# Mutations in a nanobody modelled against a Bacillaceae sulfurtransferase

The target is a sulfurtransferase from Bacillaceae.

Target sequence: MNFFCGLAVIILFISIYRRYFPVMGVPRAQHNQANNSAVIVDVRDYTMSSNSPVEGSVDLPVAYLTRQFRDISEKQVHLIVSDKLERNLGVRILQHNGFTVVGYTCMK

Starting nanobody (the binder, numbered sequentially along its chain): QVQLQESGGGLEQPGGSLRLSCATSGVTGRIFEMGWYRQAPGKQRELVATFVNGVNIEYADFVEGRFTISRDNAKNTVYLQMNGLRPEDTAVYYCHALVIRGGRYLVNDYWGQGTQVTVSS

This is the structural model for those sequences.
Amino acid sequence: MNFFCGLAVIILFISIYRRYFPVMGVPRAQHNQANNSAVIVDVRDYTMSSNSPVEGSVDLPVAYLTRQFRDISEKQVHLIVSDKLERNLGVRILQHNGFTVVGYTCMK
Amino acid sequence: QVQLQESGGGLEQPGGSLRLSCATSGVTGRIFEMGWYRQAPGKQRELVATFVNGVNIEYADFVEGRFTISRDNAKNTVYLQMNGLRPEDTAVYYCHALVIRGGRYLVNDYWGQGTQVTVSS
């Protein structure tokens, strides 16, 4: 197997891992009394958030999150997601940019 | 102050049924989630079933249609009907509420003391 084939396999594996492997340290709900400064961020696409809106959330689809996370007013975040892919991506983007994800809710 | 009080746990045989109840008091915000988690010895606490954002319901995959969450708004009480019990359902079951306060987008988790459910083989 030449160098480019091996590199392509490694890149594919990393991409699959990032999409499906659970993000460690992010519970479904916080066991201790939550910090009162956590904010609700809805990372579902606009079609889903329009069909089942969460009153009081910041609507920031995961596709735009990397460019617009500065619109999030608090460093602690509770996520609204539609599936495990959105959860994993949203958490990774937010953690990379200095946010703490304290919990998540799955809504379709 | 928010208080959650569970009841209805106990010992059952496989295939049996239990009904858990959770009475709530002291809520001073909007309940976004209200439902049940469980924690077996040596395991992480995991979702069982919850109401989300009004009337929407989320069940964990392992429930497989065996449990049903319901509520009585007049009594501020949520229920978990557990049918087809299995030994792997043995755990402490906790009532949980996620409350959004006032006009701020801030959230708090509240937990009951837990009620033991034991399913013996």

All structures and binding outcomes here are computational predictions, and none has been measured.

## T50Y/Y105I

Relative to the starting nanobody, the first baseline, T50Y/Y105I is expected to reduce affinity. In CDR3, Tyr105 lies against target Val39 and Gly56 and makes a backbone hydrogen bond with Ile40. Ile105 bonds to Ala38 instead and touches Ile40, which suggests the loop slips along the target strand. In CDR2, Thr50 grazes target Arg28, while Tyr50 finds no stable partner. Binder Arg30 also loses its bond to the target's Glu55 backbone.

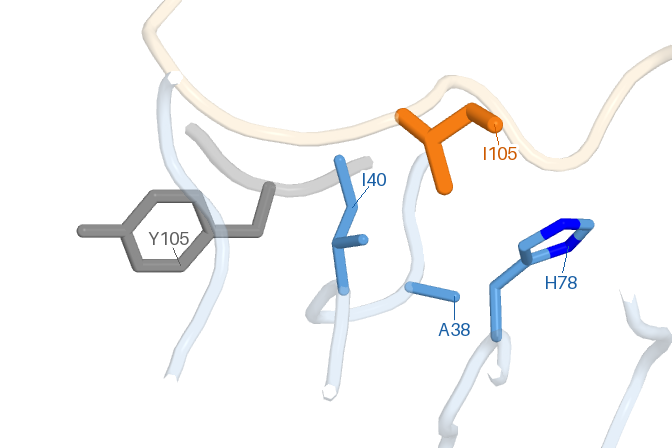
Y105I near target Ala38, Ile40 and His78, with the old binder laid onto the new pose, the old side chain gray, the new one orange and target residues blue. Each close-up shows one of several predicted models, with close polar atoms joined by dashes; the text goes by what most predictions agree on, which may be fewer bonds.

## E33S/Y105L

The calculation disfavors E33S/Y105L. Glu33 in CDR1 forms a salt bridge with target Arg28 and a hydrogen bond with Thr105. Serine, shorter and uncharged, keeps neither. Leu105 still touches target Val39 but gives up Gly56 and the backbone bond to Ile40. Either set of losses could account for the result.

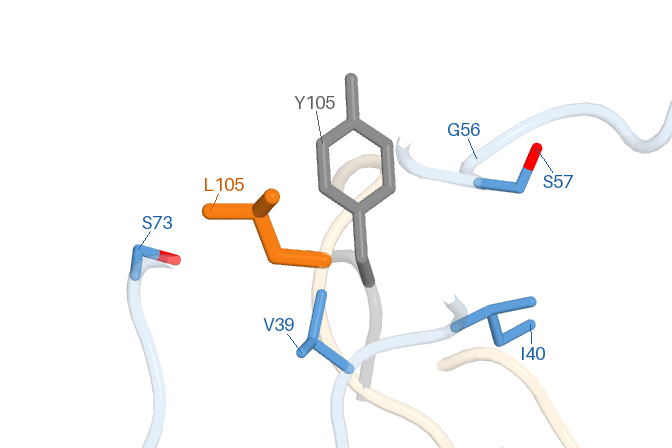
Y105L beside target Val39, Ile40 and Gly56.

## N108L

N108L is predicted to be harmless but brings no gain. Asn108 in CDR3 only brushes target Ala34 and Asn36, and leucine rests against Asn35. This polar loop probably offers little burial for a hydrophobic side chain. The baseline keeps asparagine.

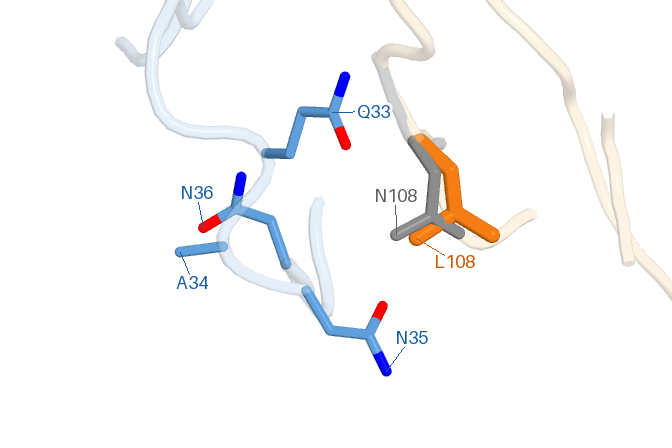
N108L beside target Ala34, Asn35 and Asn36.

## H96V

H96V is computed to be strongly unfavorable. His96 in CDR3 sits against target Ala29, and with valine the complex cannot be modelled reliably. That small contact hardly explains so large an effect, so the histidine may also support the shape of the loop.

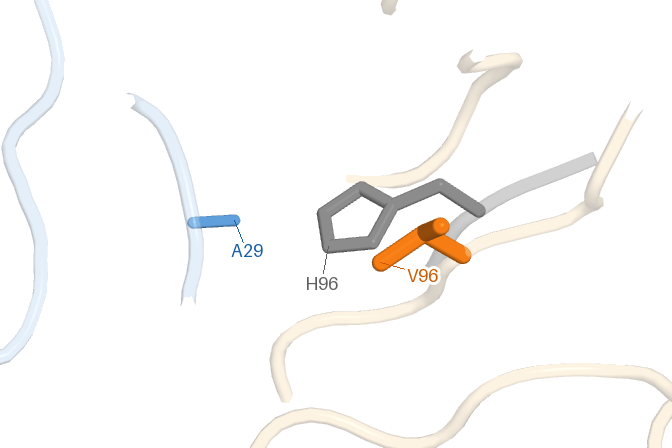
H96V next to target Ala29.

## R101V/Y105F

R101V/Y105F is expected to reduce affinity sharply. No dependable binding arrangement emerges for this CDR3 pair. In the baseline, Arg101 has no lasting target contact, and Tyr105 meets target Val39, Ile40 and Gly56. Phenylalanine removes only a hydroxyl, while valine removes a charge and adds branching near the backbone. The contacts do not reveal which matters.

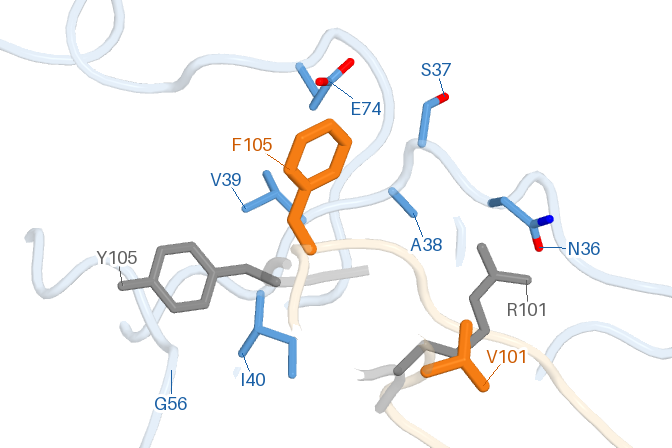
R101V/Y105F laid onto the earlier design's pose, near target Val39, Ile40 and Gly56.

## V107L

V107L is expected to enhance affinity and becomes the baseline. Val107 in CDR3 touches target Ala38 and Ile40. The longer leucine reaches His78 and makes a backbone hydrogen bond with Asn36. Binder Tyr105 now bonds to the Ala38 backbone and leaves Val39, Leu98 gives up target His78, and Glu58 gains Cys106. Leucine plausibly fits the face of these target strands better, with the loop resettling around it.

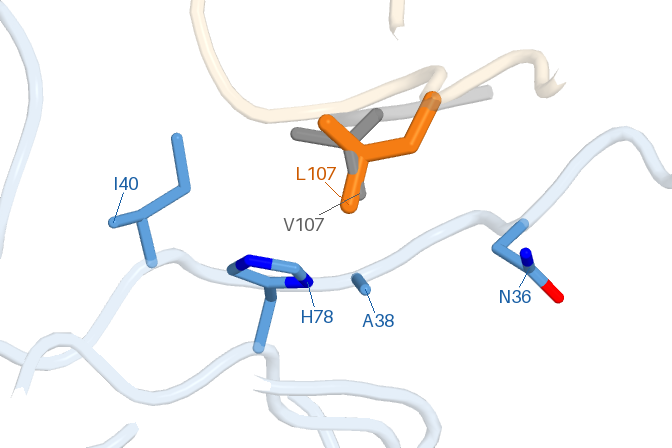
V107L among target Asn36, Ala38, Ile40 and His78.

## Y105R/L107T

The calculation strongly disfavors Y105R/L107T, which yields no trustworthy model of the complex. In the baseline, these CDR3 residues bond through their backbones to target Ala38 and Asn36, and Leu107 leans on His78. The small, polar threonine may cover that surface poorly, but its effect cannot be separated from that of the arginine.

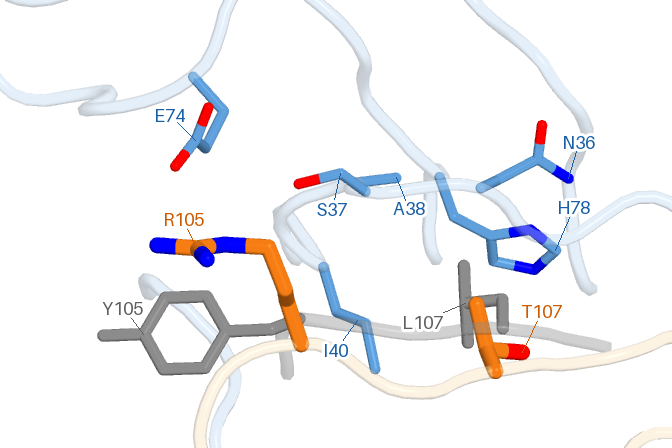
Y105R/L107T laid onto the earlier design's pose, near target Asn36, Ala38 and His78.

## R30Y/D109K

R30Y/D109K is predicted to be very harmful. Arg30 in CDR1 hydrogen-bonds to the backbone of target Glu55, whereas Tyr30 has no consistent contact. In CDR3, Asp109 bonds to the backbone of target Gln30, and the oppositely charged lysine moves to Asn36. Binder His96 and Tyr105 also lose their holds on target Ala29 and Ala38, suggesting a wider disturbance of CDR3.

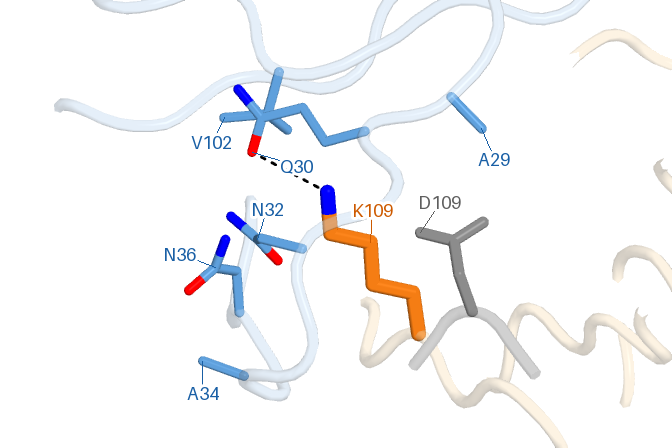
D109K near target Ala29, Gln30 and Asn36.

## N108L/D109Y

N108L/D109Y is computed to be unfavorable. Leu108 trades a hydrogen bond with target Asn35 for contact with Ser37. Tyr109 leaves target Gln30, spreads across Asn36, Ser37, Ala38 and Val102, and hydrogen-bonds to Asn36 and His78. The backbone pairing of CDR3 shifts as well, so a broader contact need not mean a better fit. N108L alone made little difference earlier, which points tentatively to the tyrosine.

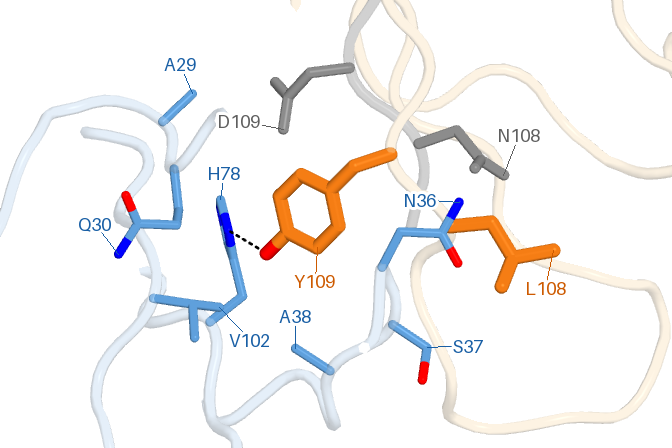
N108L/D109Y near target Gln30, Asn36, Ser37, Ala38 and His78.

## N56Q/D109Q

The calculation favors N56Q/D109Q, and both mutations enter the baseline. Asn56 in CDR2 scarcely meets target Met107, but glutamine, one carbon longer, hydrogen-bonds to the Cys106 backbone. Gln109 preserves the bond to the target's Gln30 backbone without a negative charge. Binder Phe32 gains contact with target Met107, and Tyr105 exchanges its Ala38 bond for one to Glu55, while Arg30 loses its bond there. The added reach at position 56 is a plausible cause, though neither mutation is tested alone.

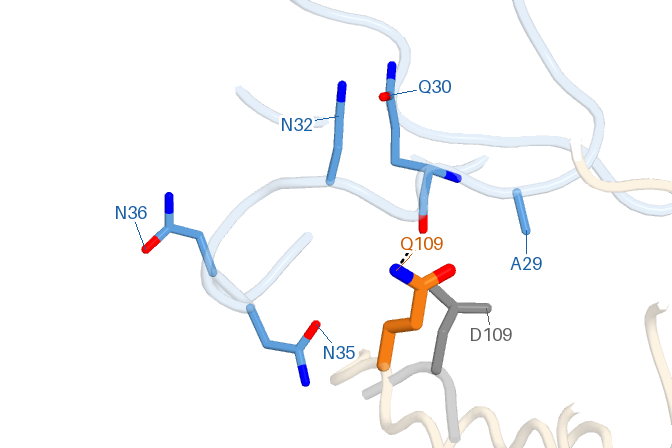
D109Q near target Ala29, Gln30 and Asn36.

## I100E/R101K

A large loss of affinity is expected from I100E/R101K. Ile100 in CDR3 makes a hydrophobic contact with target Ile40. Glutamate abandons it and lies at the edge of Glu55, where like charges may repel. Lys101, like arginine, only skims target Ser37, so position 100 is the likelier cause. Binder Phe32 also loses target Thr105 and Met107, and Gln56 loses its bond to Cys106.

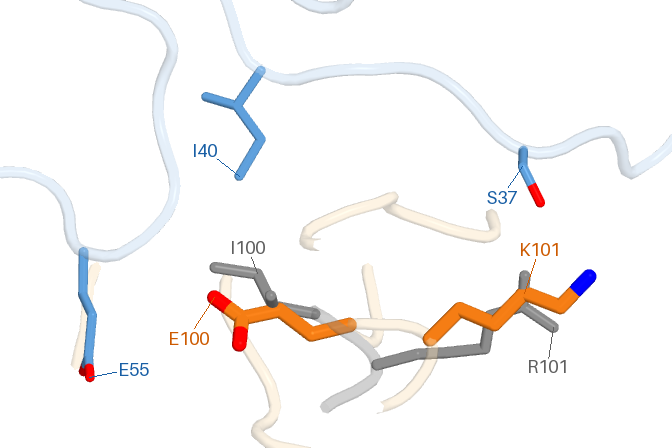
I100E/R101K near target Ser37, Ile40 and Glu55.

## V55D

V55D is computed to be neutral and is not retained. Neither valine nor aspartate at this CDR2 position makes a persistent target contact, which probably explains why the added charge is tolerated.

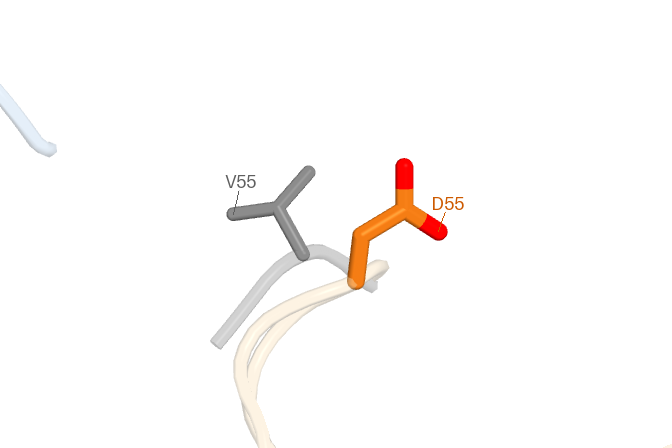
V55D, with no target residue close enough to be drawn.

## E33Q/L106V

E33Q/L106V is strongly disfavored by the calculation. Gln33 keeps the hydrogen bond to target Thr105 but, lacking a charge, loses the salt bridge with Arg28. In CDR3, Leu106 spans target Ser37 and Val39, whereas valine reaches only Ser37. Binder Tyr105 and Asn108 also lose hydrogen bonds. Both designs that remove the charge at position 33 fare worse, suggesting that the salt bridge matters, although each carries a second mutation.

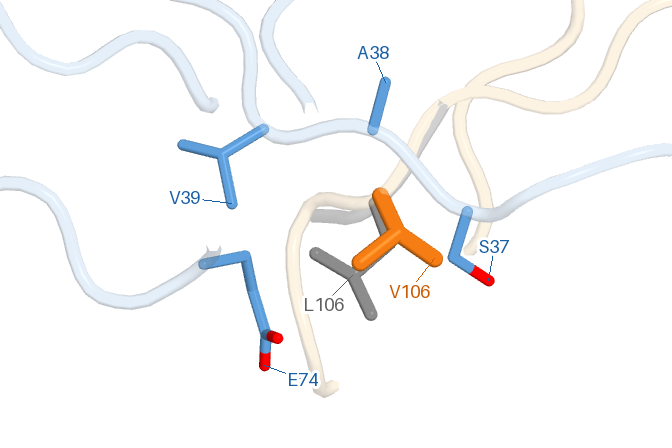
L106V beside target Ser37, Ala38 and Val39.

## Y105K

Y105K is expected to leave affinity about unchanged. Tyr105 hydrogen-bonds to target Glu55 and lies along Glu55 and Gly56. Lysine retains only Gly56, and neighboring binder Arg104 loses a salt bridge with target Glu74. The aromatic ring therefore seems dispensable here, but the baseline keeps tyrosine.

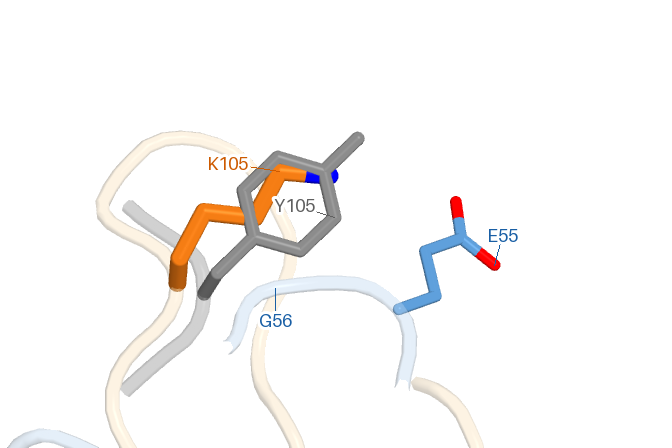
Y105K beside target Glu55 and Gly56.

## R101E/Y105K

R101E/Y105K is predicted to be helpful and is carried forward. Lys105 now forms a salt bridge with target Glu55, replacing the tyrosine's hydrogen bond, and still touches Gly56. Binder Arg30 also pairs with Glu55, Ile100 moves against it, and Asn108 settles on target Ser37. Glu101 loses the arginine's faint contact with Ser37 and has no regular partner. Since Y105K alone was neutral, R101E appears to act indirectly, perhaps by easing repulsion within the positively charged CDR3.

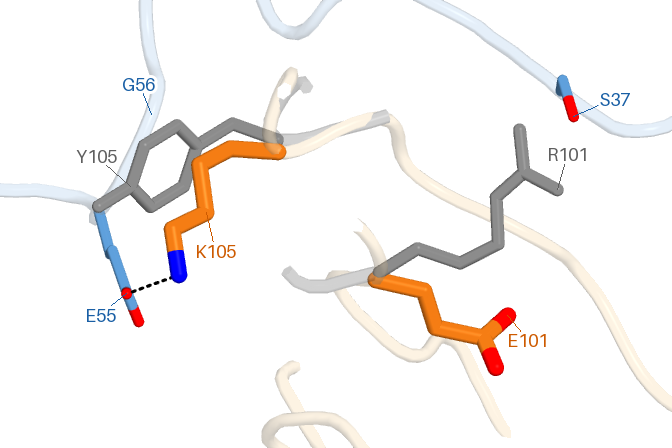
R101E/Y105K near target Ser37, Glu55 and Gly56.

## N53Q/L107W

N53Q/L107W is computed to be highly unfavorable. In CDR2, Gln53 stays against target Met107 but loses the asparagine's hydrogen bond to the Pro53 backbone. Trp107 touches target Ile40 and His78, as leucine does, but no longer bonds to the Ala38 backbone. Binder Ile100 and Lys105 both leave target Glu55. The bulky indole may displace CDR3, although the lost CDR2 bond could also contribute.

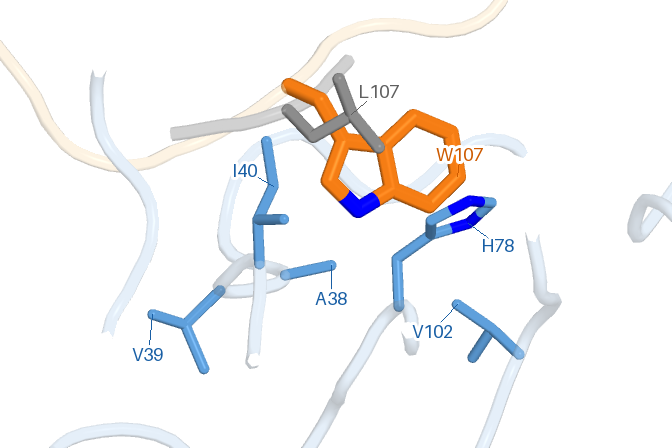
L107W among target Ala38, Ile40 and His78.

## F32V

F32V is expected to reduce affinity greatly. Phe32 in CDR1 nestles among target Val54, Ile80, Thr105 and Met107, a largely hydrophobic patch. Valine makes only glancing contact with Ile40 and Val54, and binder Ile100 and Lys105 again lose target Glu55. This single mutation suggests that the large ring both fills the patch and steadies CDR3.

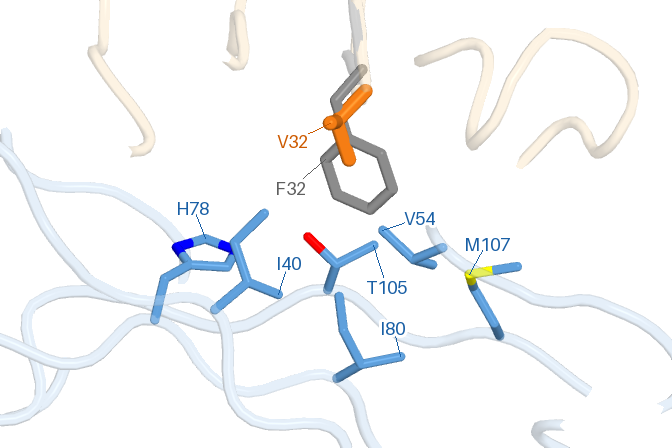
F32V near target Val54, Ile80, Thr105 and Met107.

## V52H/L98I

V52H/L98I is predicted to do substantial harm. Val52 in CDR2 rests on target Thr105 and Met107, while the larger, more polar histidine keeps only Thr105. Nearby binder Gln56 loses its bond to target Cys106, and Tyr37 leaves Arg28. In CDR3, Ile98 is as marginal a partner for target His78 as leucine. The contacts implicate position 52, without excluding an effect of isoleucine on loop shape.

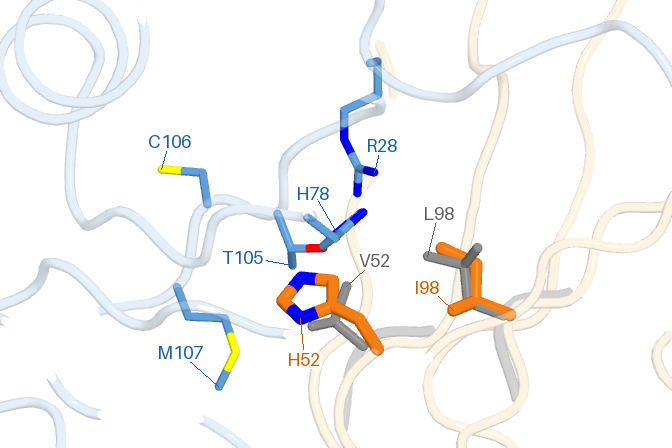
V52H/L98I near target His78, Thr105, Cys106 and Met107.

## R30Y

The calculation is indifferent to R30Y, and the baseline keeps arginine. Tyr30 gives up the salt bridge with target Glu55 and barely reaches that residue, so the bridge appears expendable, perhaps because binder Lys105 can pair with the same carboxylate. The result also casts suspicion on D109K in the earlier R30Y/D109K design, though the baseline differed then.

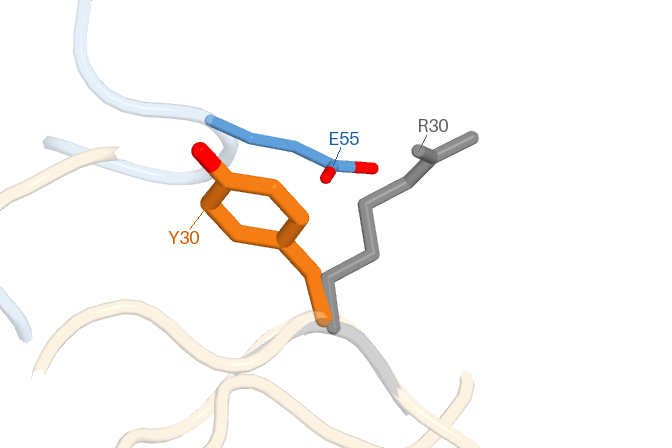
R30Y beside target Glu55.

## Final design and target preferences

The best design carries N56Q/R101E/Y105K/L107W's leucine alternative, that is, N56Q/R101E/Y105K/V107L/D109Q relative to the start. It is expected to bind far better than the starting nanobody, and its interface is modelled with confidence.

Final sequence: QVQLQESGGGLEQPGGSLRLSCATSGVTGRIFEMGWYRQAPGKQRELVATFVNGVQIEYADFVEGRFTISRDNAKNTVYLQMNGLRPEDTAVYYCHALVIEGGRKLLNQYWGQGTQVTVSS

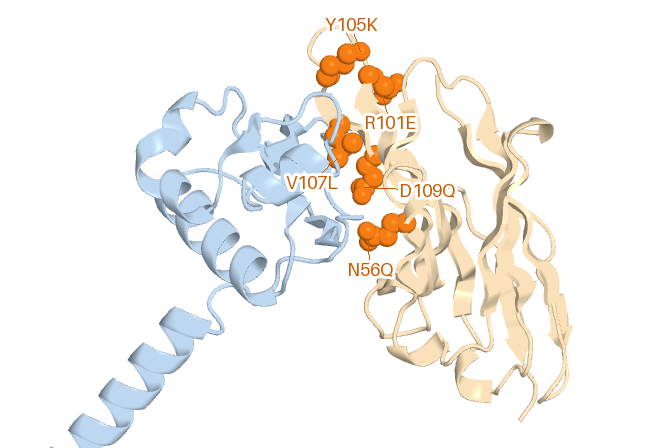
The final complex, with the target pale blue, the binder pale orange and side chains that differ from the start as orange spheres.

The predictions favor a large hydrophobic side chain, Phe32, in the target patch formed by Val54, Ile80, Thr105 and Met107, with the compact Val52 alongside. Binder Ile100 and Leu107 cover target Ile40, Leu107 also reaches His78, and Leu106 meets Val39. Single mutations most directly support Phe32, Leu107 and His96, which rests on target Ala29.

Around this core, the predictions favor complementary charges and hydrogen bonds to the target backbone. Binder Glu33 and Glu58 pair with target Arg28, and Lys105, accompanied by Glu101, pairs with target Glu55. The amides of Asn53, Gln56 and Gln109 suit positions that bond to the backbones of target Pro53, Cys106 and Gln30. Framework Tyr37, Arg45 and Trp111, never mutated here, hold the target loop from Arg28 to His31.

Binder positions 30, 55 and 108 tolerate the substitutions tested alone, whereas valine at 32 or 96 is strongly disfavored. Paired mutations argue, less certainly, against removing the charge at 33, placing an acid at 100, and using histidine at 52, threonine or tryptophan at 107, or lysine or tyrosine at 109.